Scientist: The target is an IrrE N-terminal-like domain-containing protein from Brachymonas, possibly just one domain of it, and the binder is a 64-residue minibinder.

Target: MLADLRAAGFPEPEIQAVRNTPPMWEQLTRFYAQGGRVQAIPAAFSAANGHPSAISFYVPEDPAQRTHSRYSSLAHELGHALFYPEQWNAMDSFGSAEAYARSREMGEAHAWLNQYTLCLEKVGGRSEL

Starting binder: MTAEELYEKLRSRFGSDEELIRYYVNNQDEIEEYLKKVYAENGEEFTEDDLYELLVFLVKLIMR

The two are predicted to dock like this:
């Protein structure tokens, strides 16, 4: 787990925050136990991306281009993966486009609430939302 | 029941919005079961739409 965070471009202070914040460490451990992984993405599509089995981070060549907390992004994506994975079901498994859109919105709500909570719990100082 | 009315019922049991949200995130099944009981006492069914409206209300509280 810690080596994957480092490879995904987490600064050492944020790696220590993940390790030393019990609810964050517990969530990351649960994500790995279900087959999830934190990984680096090779292309500049986005800063972070969530999926039931992968949380991916873009790692720019210049470390100064890392302008957002990876801890906060990880907390957000863990909220998707652990508390509302239903949003990743195939679109045709929903009874309507409205049900599909609502499922995605529910996933985002879980992600934001989890991010807020884990940022409040963060050992070593509160991260921005 | 409205999302604001649900929030007020839940919020009265906690010392702050932060404590309420922290507790929900760590105890989601317990809170949802409680809300199902509250709705049933009023002859109502607690639905996914009701939960969504409550969670959106809470997200608005933490956004500025």

Where do they meet?

Colleague: Mainly along the target's helical stretch from Arg102 to Glu121, with loop residue Phe83 nearby. Residues numbered above 64 are the target's; the rest are the binder's unless I say otherwise. Every structure and binding outcome here is computed, and none is measured.

Scientist: Leu55 rests on His110 and Leu113, and Leu58 grazes Leu113. Are serine in place of Leu55 and tyrosine in place of Leu58 predicted to be beneficial?

Colleague: No, they are strongly detrimental. No reliable pose emerges. Serine probably gives up hydrophobic contact, and tyrosine may crowd its neighbours.

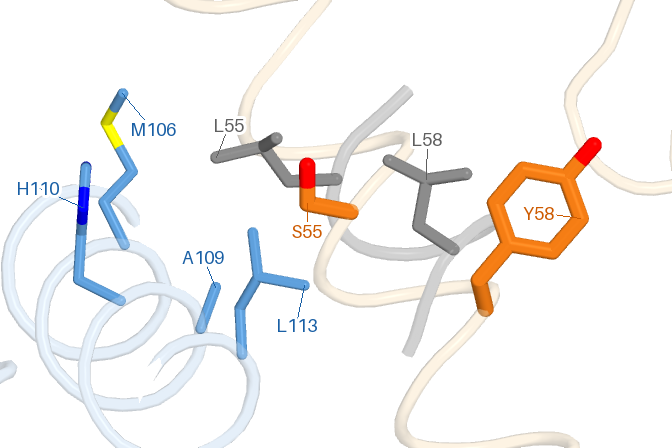
Serine in place of Leu55 and tyrosine in place of Leu58 near His110 and Leu113, with old side chains gray, new ones orange and target residues blue. Here and below, any dashes link polar atoms that lie close in one sampled model; the text counts only contacts that most of the models share.

Scientist: Asn26 brushes Thr117. How does phenylalanine in place of Asn26, with lysine in place of Leu55, fare?

Colleague: It is predicted to fare worse. Phe26 reaches the target's Pro23, Thr117 and Leu118, but Lys55 trades His110 and Leu113 for Met106. A charge may suit this largely nonpolar patch poorly.

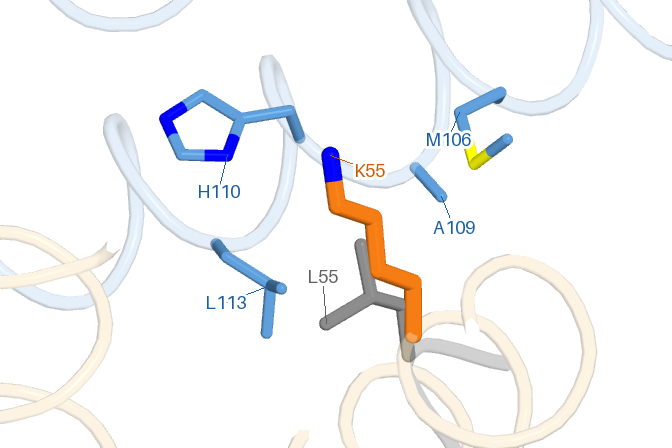
Lysine in place of Leu55, near Met106, His110 and Leu113.

Scientist: Arg22 touches Thr117 and salt-bridges Glu121, Glu48 skims Tyr84 and Met106, and Ile62 lies against Trp112, Leu113 and Tyr116. Do histidine in place of Arg22, threonine in place of Glu48 and tryptophan in place of Ile62 favour binding?

Colleague: They strongly disfavour predicted binding, leaving the pose uncertain. Tryptophan may be too bulky between those aromatic rings, though any edit could contribute.

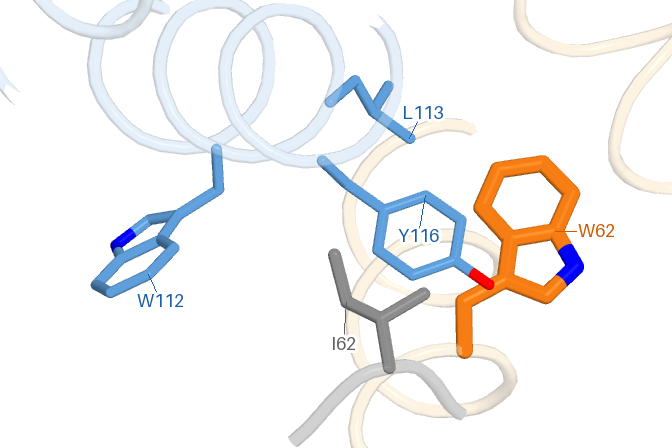
Tryptophan in place of Ile62, near Trp112, Leu113 and Tyr116.

Scientist: Glu18 touches Tyr116 and Leu120. Tyr52 covers Arg102, Glu105 and Met106, hydrogen-bonding to Glu105. Are isoleucine in place of Glu18 and asparagine in place of Tyr52 beneficial?

Colleague: No, they are predicted to be detrimental. Ile18 keeps both neighbours. Asn52 retains the hydrogen bond but loses packing against Glu105, suggesting that the ring's breadth matters.

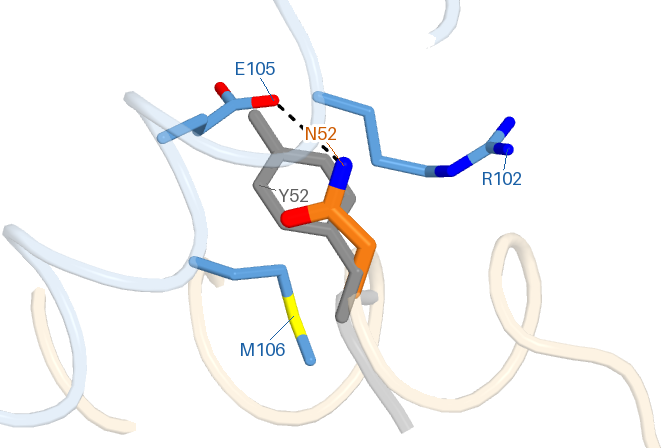
Asparagine in place of Tyr52, near Arg102, Glu105 and Met106.

Scientist: Leu51 sits against Met106. How does valine in place of Leu51 fare alongside glycine in place of Arg22, Glu121's partner?

Colleague: Far worse, in the prediction. Both smaller residues make only glancing contact, the salt bridge disappears, and Tyr24 leaves Leu113. Glycine may also loosen the binder's second helix.

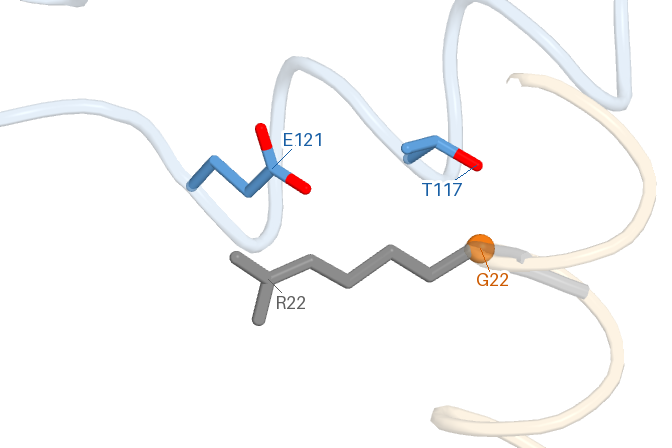
Glycine in place of Arg22, near Thr117 and Glu121.

Scientist: Take three positions again, facing Tyr116, Glu121 and Tyr84 respectively. Do alanine in place of Glu18, alanine in place of Arg22 and lysine in place of Glu48 favour binding?

Colleague: They favour predicted binding, and this variant becomes the baseline. The alanines only graze the target, as Lys48 does Glu86. However, Ile21 gains Leu113, Tyr24 hydrogen-bonds to His110, and Val25 exchanges Thr117 for Phe83. The Glu121 salt bridge appears dispensable. Alanine, small but helix-friendly unlike glycine, may let the second helix settle differently.

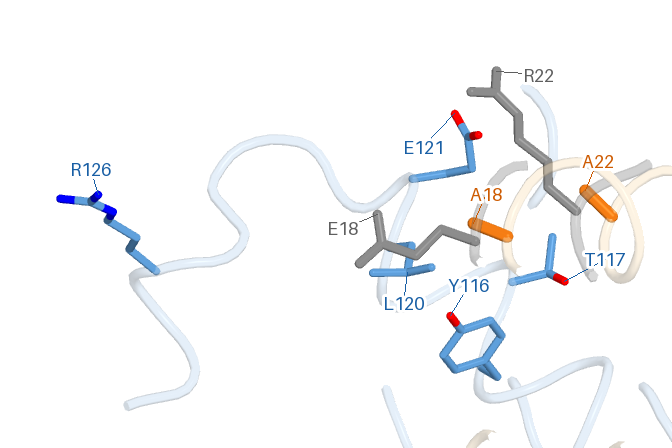
Alanine in place of Glu18 and of Arg22, near Tyr116, Thr117, Leu120 and Glu121.

Scientist: Glu8, Lys36 and Lys60 have no lasting target contact. Are glutamine in place of Glu8, arginine in place of Lys36 and arginine in place of Lys60 beneficial?

Colleague: No, they are predicted to be about inconsequential, so the baseline stays. These conservative replacements also stay off the interface.

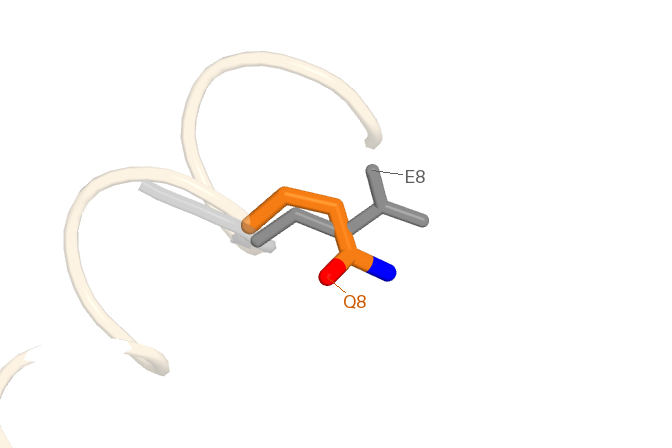
Glutamine in place of Glu8, with no target residue close enough to draw.

Scientist: Tyr24 engages His110 and Leu113, while Ile62 still meets Trp112, Leu113 and Tyr116. How does asparagine in place of Tyr24, with tyrosine in place of Ile62, fare?

Colleague: It is predicted to fare far worse, without a dependable pose. Asparagine may fall short of His110, and another large ring at 62 may not fit.

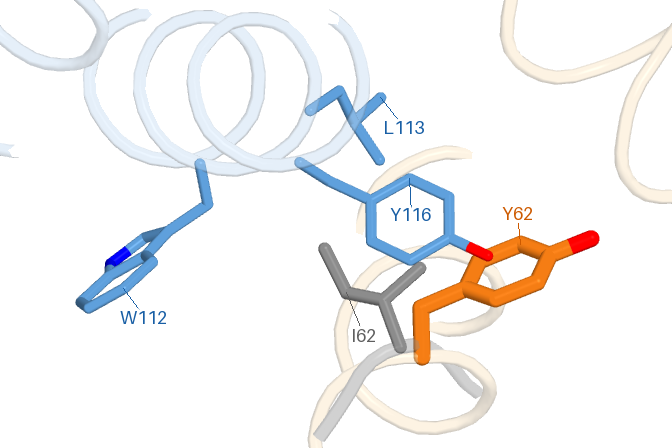
Tyrosine in place of Ile62, laid onto the baseline's pose near Trp112, Leu113 and Tyr116.

Scientist: Lys48 skims Glu86, and Leu58 now joins Ile62 on Leu113. Do arginine in place of Lys48, aspartate in place of Leu58 and glutamate in place of Ile62 favour binding?

Colleague: They strongly disfavour it in the model, which finds no convincing arrangement. Burying two carboxylates against a hydrophobic surface is probably costly.

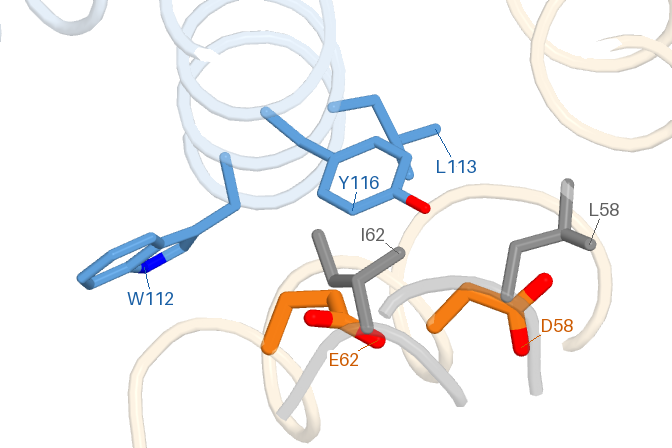
Aspartate in place of Leu58 and glutamate in place of Ile62, laid onto the baseline's pose near Trp112, Leu113 and Tyr116.

Scientist: Neither Glu32 nor Val56 consistently touches the target. Are isoleucine in place of Glu32 and methionine in place of Val56 beneficial?

Colleague: Yes, they are predicted to be, and both carry forward. Ile32 stays clear, but Met56 reaches Glu105. Glu53 gains a salt bridge to Arg102 and Gln28 meets Phe83, while Val59 loses Trp112. Methionine's length plausibly widens the interface, though its effect isn't isolated.

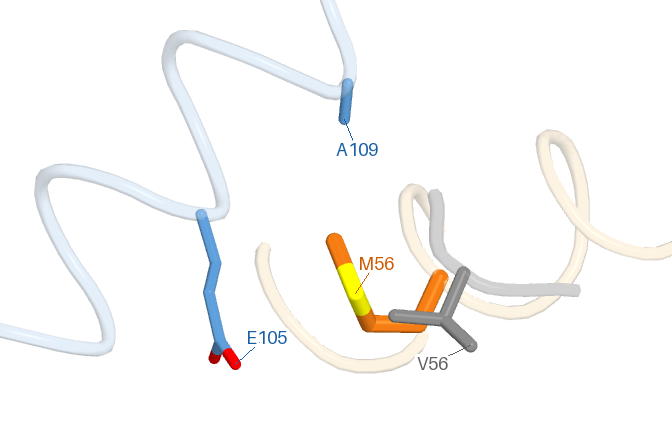
Methionine in place of Val56, near Glu105 and Ala109.

Scientist: Leu6, in the first helix, and terminal Arg64 also lack stable target contacts. How does threonine in place of Leu6, with glutamine in place of Arg64, fare?

Colleague: It is predicted to fare better and becomes the baseline. Neither new residue engages the target, Gln28 leaves Phe83, and Lys48 loses a salt bridge to Glu86. The contacts don't explain this gain.

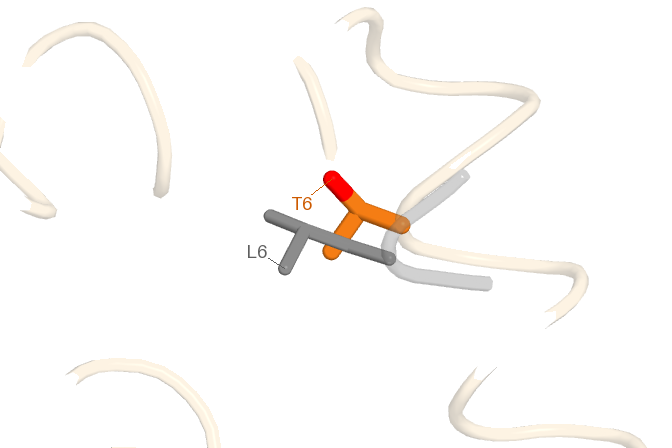
Threonine in place of Leu6, with no target residue close enough to draw.

Scientist: Tyr24 and Gln28 now both hydrogen-bond to His110, and Tyr52 to Glu105. Do phenylalanine in place of Tyr24, asparagine in place of Gln28 and leucine in place of Tyr52 favour binding?

Colleague: They strongly disfavour predicted binding, and no trustworthy pose remains. Removing two hydroxyls and shortening an amide probably undermines all three hydrogen bonds.

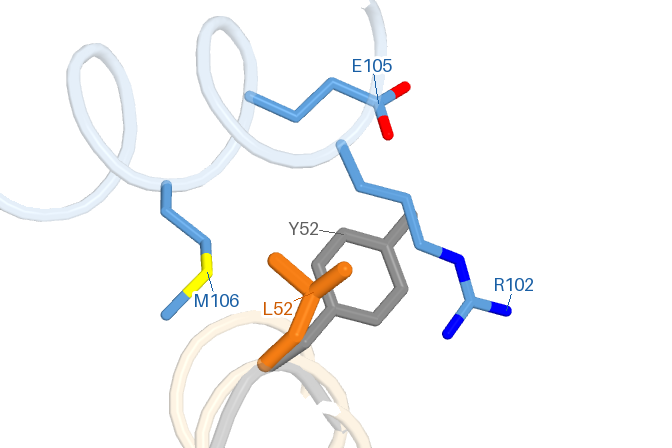
Leucine in place of Tyr52, laid onto the baseline's pose near Arg102, Glu105 and Met106.

Scientist: Ala18 grazes Tyr116 and Leu120, and Ile21 contacts Leu113 and Tyr116. Are valine in place of Ala18 and leucine in place of Ile21 beneficial?

Colleague: No, they are predicted to be strongly detrimental. Val18 presses on Leu120, while Leu21 keeps only Tyr116. Shape seems to matter here beyond hydrophobicity.

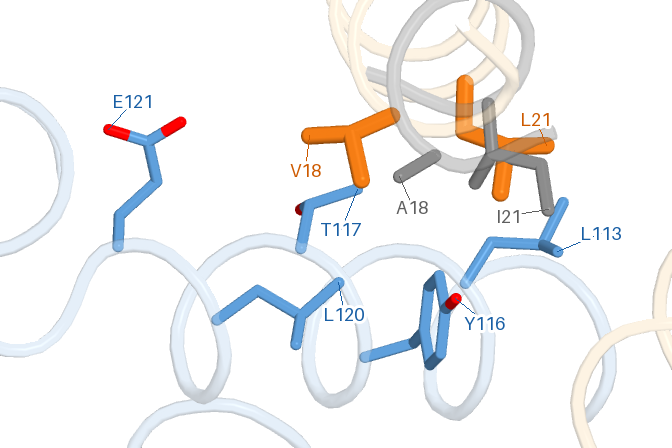
Valine in place of Ala18 and leucine in place of Ile21, near Leu113, Tyr116 and Leu120.

Scientist: Val25 nestles against Phe83, Leu113 and Asn114. How does leucine in place of Val25 fare with tryptophan in place of Ile21, beside Leu113 and Tyr116?

Colleague: Worse, as modelled. Both keep their partners and Leu25 adds His110, but Gln28 loses its hydrogen bond and Val59 leaves Leu113. The extra bulk may displace neighbouring contacts.

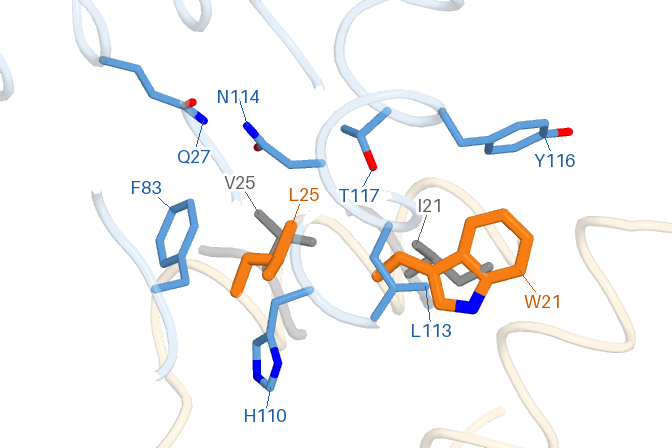
Tryptophan in place of Ile21 and leucine in place of Val25, near Phe83, His110, Leu113 and Tyr116.

Scientist: Back to the tyrosines that bond to His110 and Glu105. Do phenylalanine in place of Tyr24 and asparagine in place of Tyr52 favour binding?

Colleague: They strongly disfavour it in the prediction. Phe24 has no persistent contact, Asn52 keeps only Met106, and Glu53 loses its salt bridge. The hydroxyl at 24 may be what holds that ring on the target.

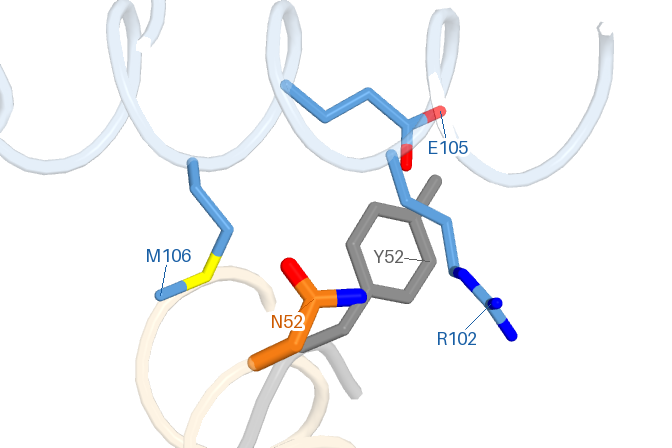
Asparagine in place of Tyr52, near Arg102, Glu105 and Met106.

Scientist: With Val25 by Phe83 and Leu113, and Tyr52 over Glu105, are asparagine in place of Val25 and valine in place of Tyr52 beneficial?

Colleague: No, the predicted effect is strongly detrimental. Asn25 hydrogen-bonds to Thr117 and the Leu113 backbone but gives up valine's packing, and Val52 loses Glu105. The new polar contacts apparently cannot compensate.

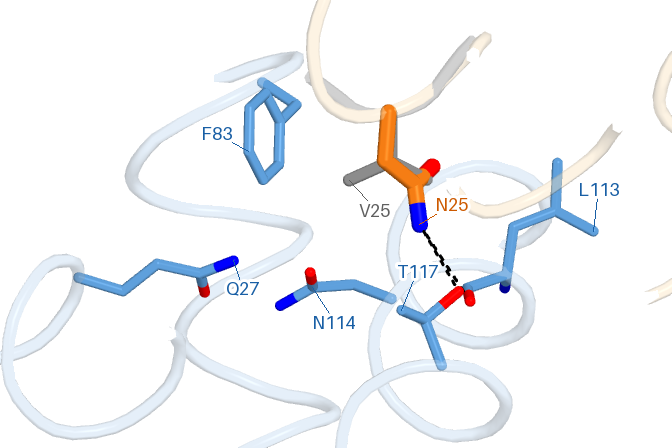
Asparagine in place of Val25, near Phe83, Leu113, Asn114 and Thr117.

Scientist: Leu55 now shares Met106 with Tyr52. How does aspartate in place of Tyr52, with phenylalanine in place of Leu55, fare?

Colleague: It is predicted to fare far worse, with no credible pose. Aspartate may repel Glu105, and phenylalanine may overfill leucine's space.

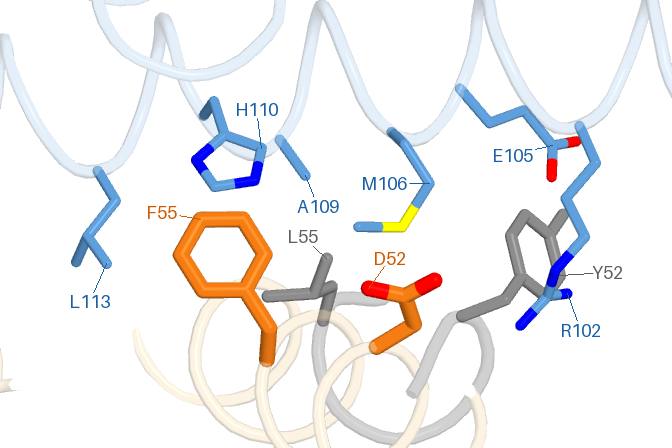
Aspartate in place of Tyr52 and phenylalanine in place of Leu55, near Arg102, Glu105 and Met106.

Scientist: Which design is best overall?

Colleague: The baseline carrying Thr6, Ala18, Ala22, Ile32, Lys48, Met56 and Gln64. It is predicted to bind far better than the start, with a confidently modelled interface.

Its sequence: MTAEETYEKLRSRFGSDAELIAYYVNNQDEIIEYLKKVYAENGEEFTKDDLYELLMFLVKLIMQ

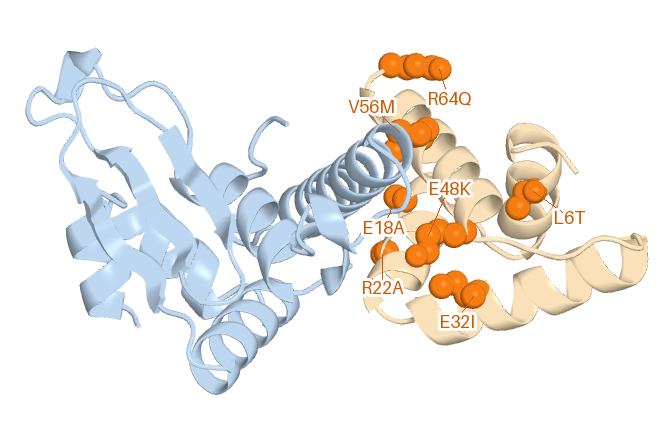
The final complex, with the target pale blue, the binder pale orange and side chains that differ from the start as orange spheres.

Scientist: So what does this target want?

Colleague: The predictions favour moderately sized aliphatic side chains around Leu113: Ile21, Val25, Leu58, Val59 and Ile62, with Met63 beside Trp112. Leu51 and Leu55 cover Met106. Tyr24 and Gln28 hydrogen-bond to His110, while Tyr52 offers both a ring and a hydroxyl to Glu105. Met56 extends that contact, Asp49 and Glu53 pair with Arg102, and alanine suits 18 and 22.

The predictions argue against charges or large rings in the aliphatic patch, glycine at 22, and replacing either interface tyrosine. Since the edits always come in combination, these preferences for individual positions remain inferences.